Scientist: The target is an AAA domain-containing protein from Halobacteroidaceae, possibly just one domain of it: MDKIGIDILIVGICASGKSSVVKRLNELGFKARACAQEHSCVKSFWAKLDPDVLVALDCSYDTIKERRNVQWGEKRIKVQKERLKDALENCDLYLKTDHLTLEETVDKIIEYLTSEGLIEGGESSIKGVG

The starting antibody Fv, numbered sequentially along each chain, is: VH: QVQLQESGPGLVAPSQSLSITCTVSGFSLTDYHVNWVRQPPGKGLEWLGMILFDGHTSYNSALKSRLSISKDNSKSQVFLKMNSLHTDDTARYYCAREDDYGFDYWGQGTTLTVSS VL: DIVLTQSPASLSASVGETVTITCRASGNVRKFLAWYQQKQGKSPQLLVYSASNLADGVPSRFSGSGSGTQYSLKINSLQPEDFGSYYCQHSYGKTDTFGGGTKLEIK

Co-folded model of the target and the binder:
């Protein structure tokens, strides 16, 4: 198996880092995309995309407030988490990003793919990412 | 309360086109998927295609060259268009809302007869 | 497209009997499988979603089970209102296809 053949779908609430993770994974040659599951009333929308690997990113409300400096109420975040419930229950990898850098988050995804035999070892976000 | 209602031409000649409108109420088309399903007389249900909450579409592979689904979110309408009709396209046509519970609300359906 | 094969296509049973209808998928649908009941002249109605969850208002004599490619609907102690047609349907991936249906008739 190689990293080009694995379709990685990233879901998560706003400010969880999913756009940055997708960008970094693609820069490293992975096939990654984000899914707007947090905006869908249909909790199983992610399944329509038929991913090989589903990664769910999460973070606390306090972290969201810090990262976005946003005026949004806690109610909006609770709605997003409810919309993500099915993806969280069915994901292959769950990561809470509150205390992870982008590089650490990407490395954990790569470690998961390697440990499952989906890619060969030795890949890292540190390896040549600028 | 959630409702869907199909409206169409009833009778169409072969080789012509079908246009059916699904008018919805009680929910927003920006929040749910809508599916089209047909049932020929005395036969089973056949899925035709869907339009997702964000506007993406997908179709039954056997029919996709003849099908087009679109919507107008502000009018709460979903449109099914089918070209090059055959007598085998005679069926009752349904629209249905899809949520994470499956197709939870269906219209009553509208009958299309394709006959010369 | 994932193909759903229902068995049997037709079934005769008496009130009070227990019947089982099966649905085999040509690929793994990851429990995104629903069952519908359709009475003659009516629109289909959702019975079971996510393989085993009953829709609101569905009697407990109905039950769904299965995973992967093998699913079933069981109806305990059939009632007169249970006769009609039954369809499985998957919602995994880009298509939402139906099984061929099972016609449940009174014996």
């Amino acid at each position: 198996m190689d990293k080009i053949g694995i379709d990685i779908l990233i879901v998560g609430i706003c400010a969880s880092g999913k756009s940055s993770v997708v960008k970094r994974l693609n820069e490293l040659g992975f096939k990654a995309r984000a899914c707007a599951q947090e905006h869908s009333c249909v909790k199983s929308f992610w399944a329509k995309l038929d991913p090989d690997v589903l990664v769910a990113l999460d973070c606390s409300y306090d972290t969201i407030k810090e990262r976005r400096n946003v005026q949004w109420g806690e109610k909006r975040i609770k709605v997003q988490k409810e919309r993500l419930k099915d993806a969280l229950e069915n994901c292959d990898l769950y990561l809470k990003t509150d205390h992870l850098t982008l590089e650490e988050t990407v490395d954990k995804i790569i470690e998961y793919l390697t440990s499952e035999g989906l890619i060969e070892g030795g890949e890292s976000s540190i390896k040549g990412v600028g | 309360q959630v409702q869907l209602q199909e409206s169409g031409p009833g009778l169409v000649a072969p080789s012509q086109s079908l246009s059916i409108t699904c008018t919805v109420s009680g929910f927003s088309l920006t929040d749910y998927h809508v599916n089209w399903v047909r049932q020929p007389p005395g036969k089973g249900l056949e899925w035709l295609g869907m339009i997702l909450f964000d506007g993406h579409t997908s179709y039954n592979s056997a029919l996709k060259s003849r099908l087009s689904i679109s919507k107008d979110n502000s009018k709460s309408q979903v449109f099914l268009k089918m070209n090059s009709l055959h007598t085998d396209d005679t069926a009752r046509y349904y629209c249905a809302r899809e949520d994470d519970y499956g197709f939870d609300y269906w219209g009553q359906g509208t009958t299309l007869t394709v006959s010369s | 497209d994932i193909v759903l094969t229902q068995s049997p296509a037709s079934l005769s049973a008496s009130v009070g009997e227990t019947v089982t209808i099966t649905c085999r998928a040509s690929g793994n649908v990851r429990k995104f499988l629903a069952w519908y009941q359709q009475k003659q002249g009516k629109s289909p109605q959702l019975l079971v979603y996510s393989a085993s969850n009953l829709a609101d208002g569905v009697p407990s004599r109905f039950s769904g089970s299965g995973s992967g490619t093998q699913y079933s609907l069981k109806i305990n102690s059939l009632q007169p209102e249970d006769f009609g047609s039954y369809y499985c349907q998957h919602s995994y991936g880009k298509t939402d296809t139906f099984g061929g249906g099972t016609k449940l008739e009174i014996k």

Colleague: All the structures and binding outcomes here are computer predictions, not measurements.

Scientist: What happens with heavy F53M, heavy D99E and light F32T?

Colleague: Computed binding goes down, so the parent sequence stays. Heavy F53 lies against target S40 and F45, light F32 covers target S44, W46 and A47, and heavy D99 grazes target V42. The variant cannot be placed reliably. Removing both aromatic rings may cost packing, but no substitution is tested alone.

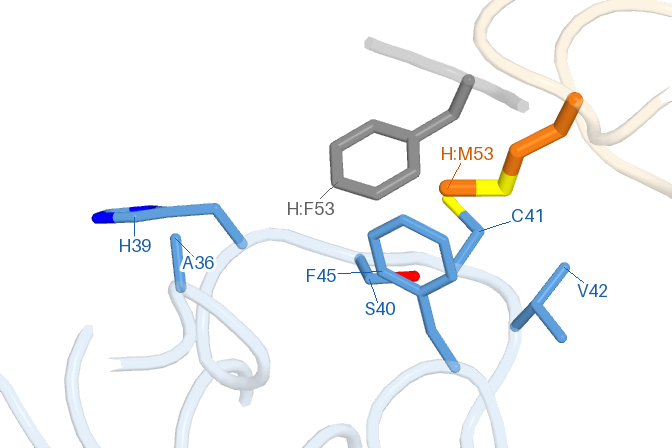
Heavy F53M near target S40 and F45, with the old side chain gray, the new one orange and target residues blue. Dashes in these pictures mark polar contacts in a single prediction; only those that persist from model to model count as bonds in the text.

Scientist: What about heavy D31L with light S91T?

Colleague: That is a predicted gain, and both enter the parent sequence. In CDR-H1, L31 keeps the aspartate's contact with target C41 and adds a backbone-to-backbone hydrogen bond to it. In CDR-L3, S91 only brushes target K48, whereas T91 hydrogen-bonds to it through the backbone. Both bonds use main-chain atoms, so the new side chains may help by settling their loops.

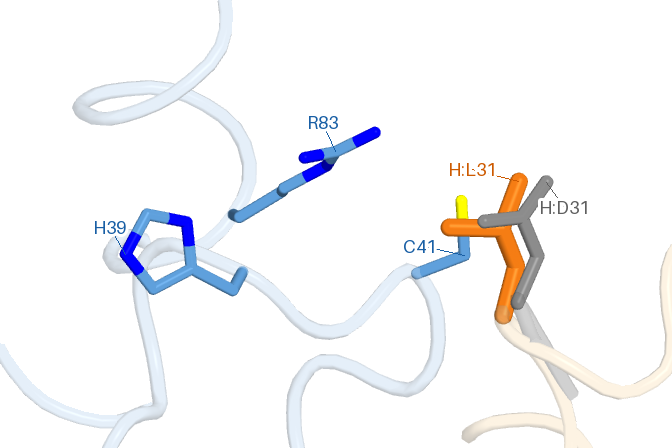
Heavy D31L beside target H39, C41 and R83.

Scientist: And heavy H33F, in CDR-H1?

Colleague: Computed binding goes up, and F33 is carried forward. The histidine rests against target V42 and F45, and the phenylalanine also reaches target K48. A nonpolar ring probably suits those hydrophobic residues and the lysine's hydrocarbon stem better. Heavy D100 also gains a salt bridge to target K43.

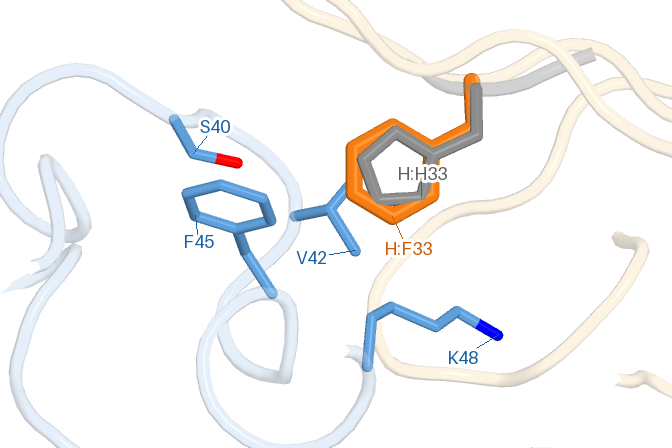
Heavy H33F among target V42, F45 and K48.

Scientist: How does light Y92D, in CDR-L3, fare?

Colleague: It brings a large predicted loss and is dropped. The tyrosine lies across target W46, A47 and D50 and hydrogen-bonds to D50. With aspartate, no dependable binding arrangement emerges. It likely gives up that broad surface while bringing a negative charge near another.

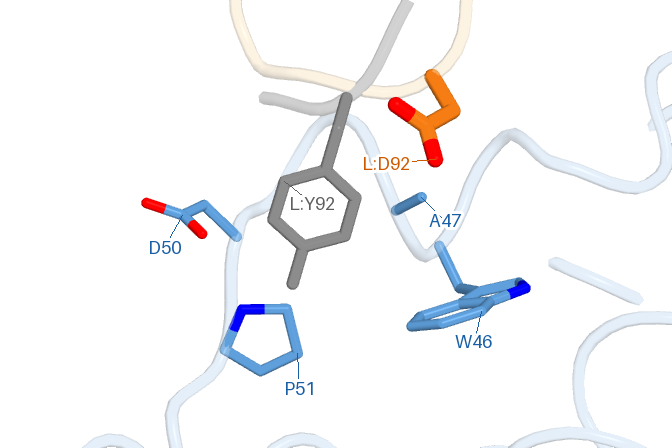
Light Y92D near target W46, A47 and D50.

Scientist: Suppose we combine light F32I and light G93N.

Colleague: The predicted effect is negative, so neither is kept. In CDR-L1, the isoleucine only skims target A47, where the ring also covers S44 and W46. Light N93 touches target D50 but loses the glycine's backbone hydrogen bond with target A47. Light Y92 gains a backbone bond with target K48, apparently too little to compensate.

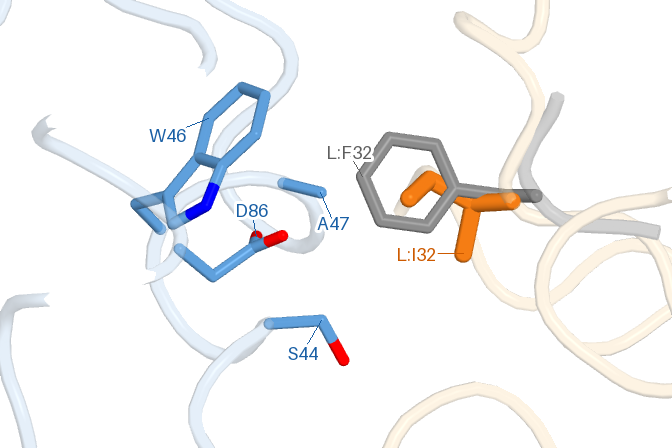
Light F32I near target S44, W46 and A47.

Scientist: What does light R30K do in CDR-L1?

Colleague: Computed binding is essentially unchanged, and R30 stays. The arginine only grazes target W46, P51 and N90, and the lysine only P51. Exchanging positive side chains at the rim seems to matter little.

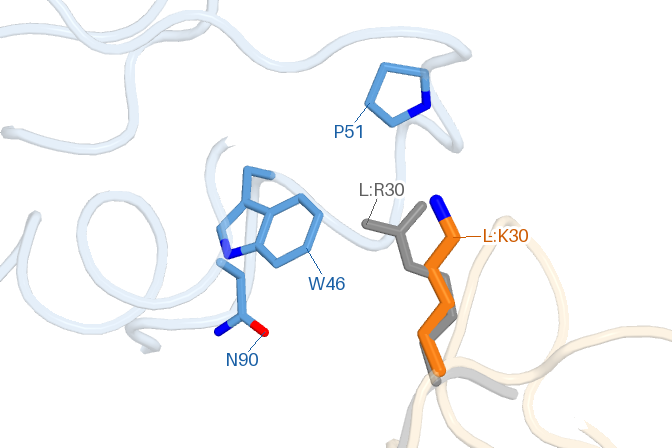
Light R30K near target W46, P51 and N90.

Scientist: How about heavy Y101R, light N53K and light Y92W?

Colleague: Together they give a predicted gain and join the parent sequence. Light W92 keeps the tyrosine's contacts, including a hydrogen bond to target D50, and its larger ring extends to target P51. Heavy 101 loses a faint touch on target K43, light 53 has no lasting contact either way, and heavy D100 loses its salt bridge to target K43. The tryptophan is a plausible contributor, but this step cannot assign credit.

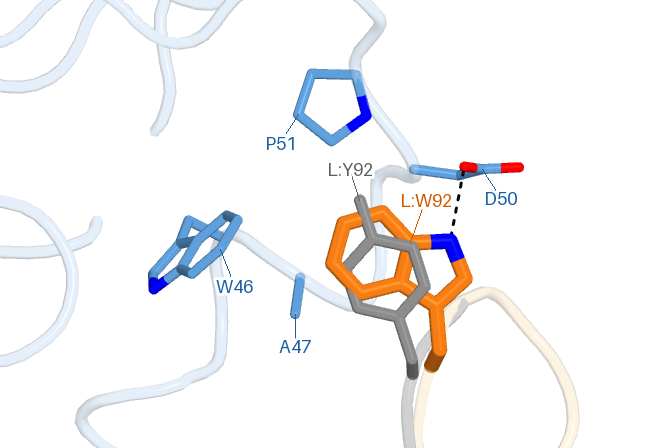
Light Y92W beside target W46, A47, D50 and P51.

Scientist: And light K94H, in CDR-L3?

Colleague: The predicted effect is neutral, so K94 remains. The lysine hardly meets target K48, while the histidine hydrogen-bonds to its backbone. The contacts do not explain why that brings no benefit.

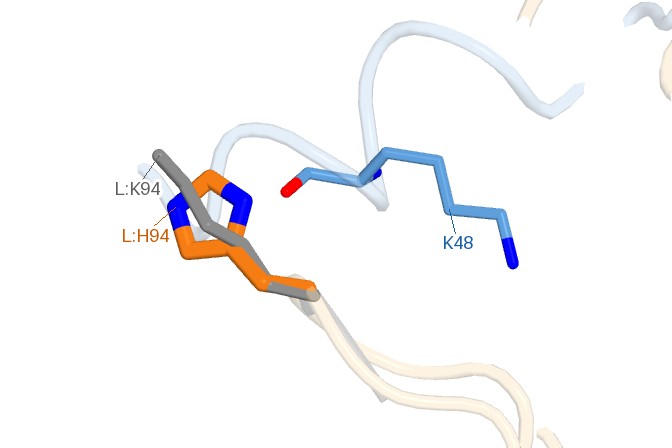
Light K94H beside target K48.

Scientist: What comes of heavy E98D, heavy D99M and light G93D?

Colleague: Computed binding goes down sharply, and all are discarded. In the parent sequence, heavy E98 forms a salt bridge with target K48, heavy D99 brushes target V42 and S44, and light G93 bonds to the backbone of target A47. The variant's position is uncertain. The shorter D98 may not reach the lysine, and light D93 may strain its loop or repel target D50.

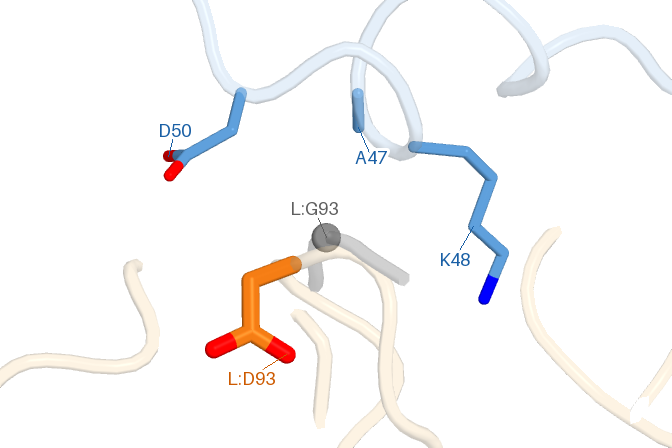
Light G93D near target A47, K48 and D50.

Scientist: Take heavy Y32E, D99Y and D100G together.

Colleague: The result is a large predicted loss, leaving the parent sequence as it is. Heavy E32 lacks the tyrosine's contact with target C41, and heavy L31 loses its hold there too. CDR-H3 finds new partners: Y99 lies against target K43, the backbone of G100 bonds to target S44, and R101 forms a salt bridge with target D86 and a hydrogen bond with N90. These apparently cannot replace the grip on C41.

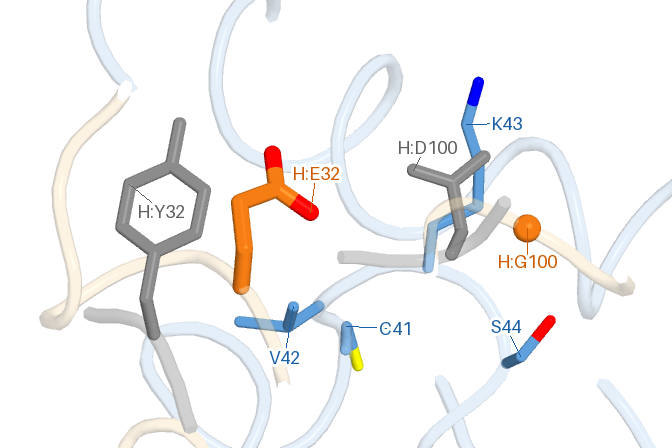
Heavy D100G and Y32E near target C41, V42, K43 and S44.

Scientist: What about heavy L31K, F53W and D100R?

Colleague: The predicted effect is strongly negative, and none is retained. The parent residues contact, respectively, target C41, the target patch of H39, S40 and F45, and target K43. The variant has no trustworthy placement. Heavy K31 and R100 could be repelled by target R83 and K43, and heavy W53 could be too bulky.

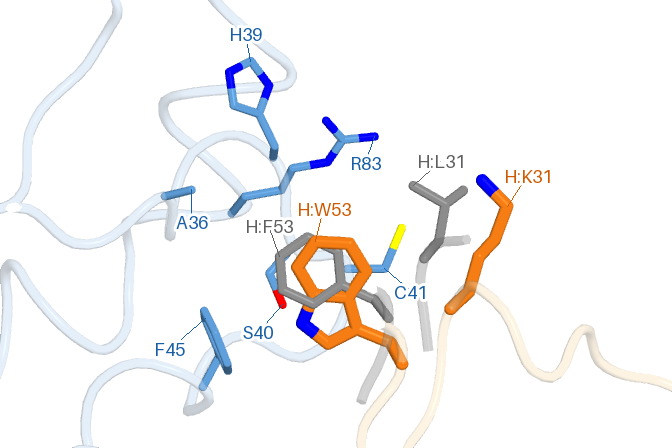
Heavy F53W and L31K near target H39, S40, C41, F45 and R83.

Scientist: And light W92V alone?

Colleague: Computed binding goes down, so W92 stays. Valine just reaches target A47 and D50, losing W46, P51 and the hydrogen bond to D50. Alongside the aspartate result, this suggests that the position needs a large ring that can donate a hydrogen bond.

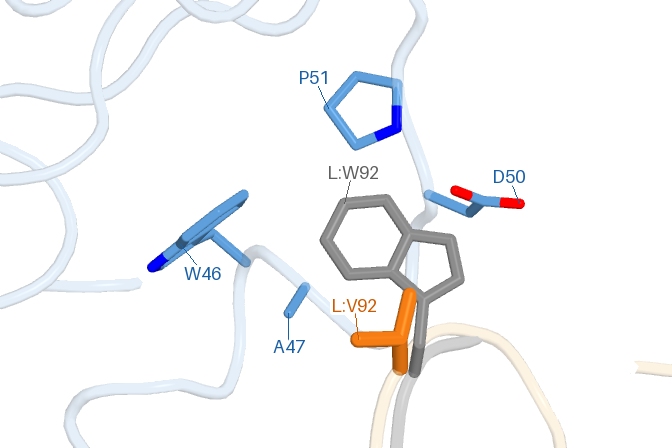
Light W92V near target W46, A47, D50 and P51.

Scientist: How do heavy L31Y, F53N and D100T fare?

Colleague: There is no clear predicted gain or loss, and the parent sequence stands. Heavy Y31 preserves the contacts with target C41 and adds R83. Heavy N53 gives up target H39 and F45 but hydrogen-bonds to S40. Heavy T100 stays against target K43 and bonds to its backbone, while light W92 slips off target P51. The changes may offset one another, so a ring at heavy 53 seems dispensable in this combination.

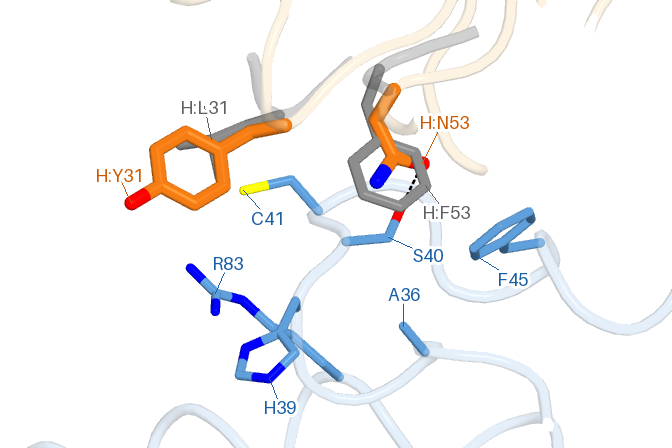
Heavy L31Y and F53N near target S40, C41, F45 and R83.

Scientist: What does heavy D54L do in CDR-H2?

Colleague: Computed binding holds about level, and D54 is kept. A glancing contact with target F45 becomes one with target A36, so this position probably lies too far out to matter much.

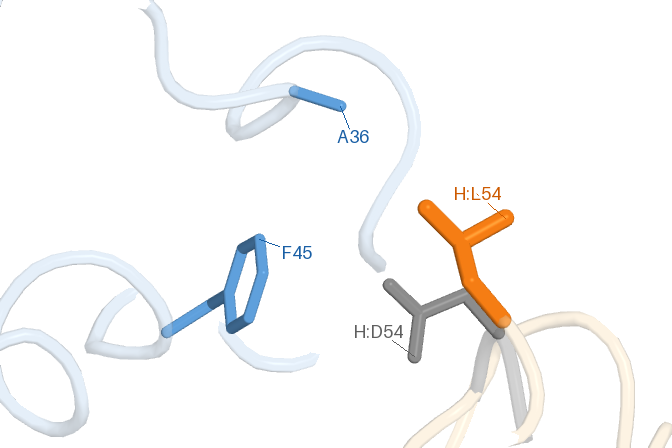
Heavy D54L near target A36 and F45.

Scientist: And heavy F33I with light T91V?

Colleague: That pair produces a large predicted loss and is set aside. Heavy F33 spans target V42, F45 and K48, and the backbone of light T91 bonds to K48. The variant cannot be positioned with confidence. Isoleucine lacks the flat ring, and valine lacks a hydroxyl that may steady the loop, so either could be responsible.

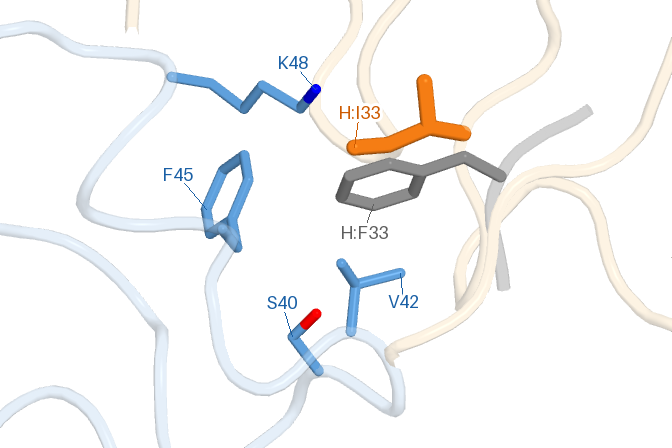
Heavy F33I near target V42, F45 and K48.

Scientist: Which design comes out best overall?

Colleague: The one with heavy D31L, H33F and Y101R and light N53K, S91T and Y92W. It shows a large predicted gain over the start, with moderate confidence in its interface: VH: QVQLQESGPGLVAPSQSLSITCTVSGFSLTLYFVNWVRQPPGKGLEWLGMILFDGHTSYNSALKSRLSISKDNSKSQVFLKMNSLHTDDTARYYCAREDDRGFDYWGQGTTLTVSS VL: DIVLTQSPASLSASVGETVTITCRASGNVRKFLAWYQQKQGKSPQLLVYSASKLADGVPSRFSGSGSGTQYSLKINSLQPEDFGSYYCQHTWGKTDTFGGGTKLEIK

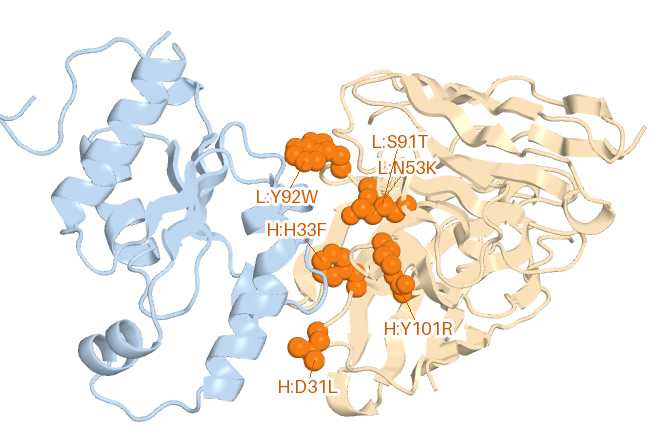
The final complex, with the target pale blue, the binder pale orange and side chains that differ from the start as orange spheres.

Scientist: So what does this target want from a binder?

Colleague: The predictions favor enclosing target K48 with salt bridges from heavy E98 and light D96, packing from heavy M50 and F33, and a backbone bond from light T91. Around target C41, V42 and F45, they favor leucine or possibly tyrosine at heavy 31, with heavy Y32, F33 and L52. Over target W46 and A47, they favor light F32, a large hydrogen-bonding ring at light 92, and glycine at light 93 for its backbone bond.

They disfavor small or acidic residues at light 92. More tentatively, since those substitutions come in groups, they argue against removing the rings at heavy 32, heavy 33 or light 32, shortening heavy E98, or putting positive charge at heavy 31 and 100.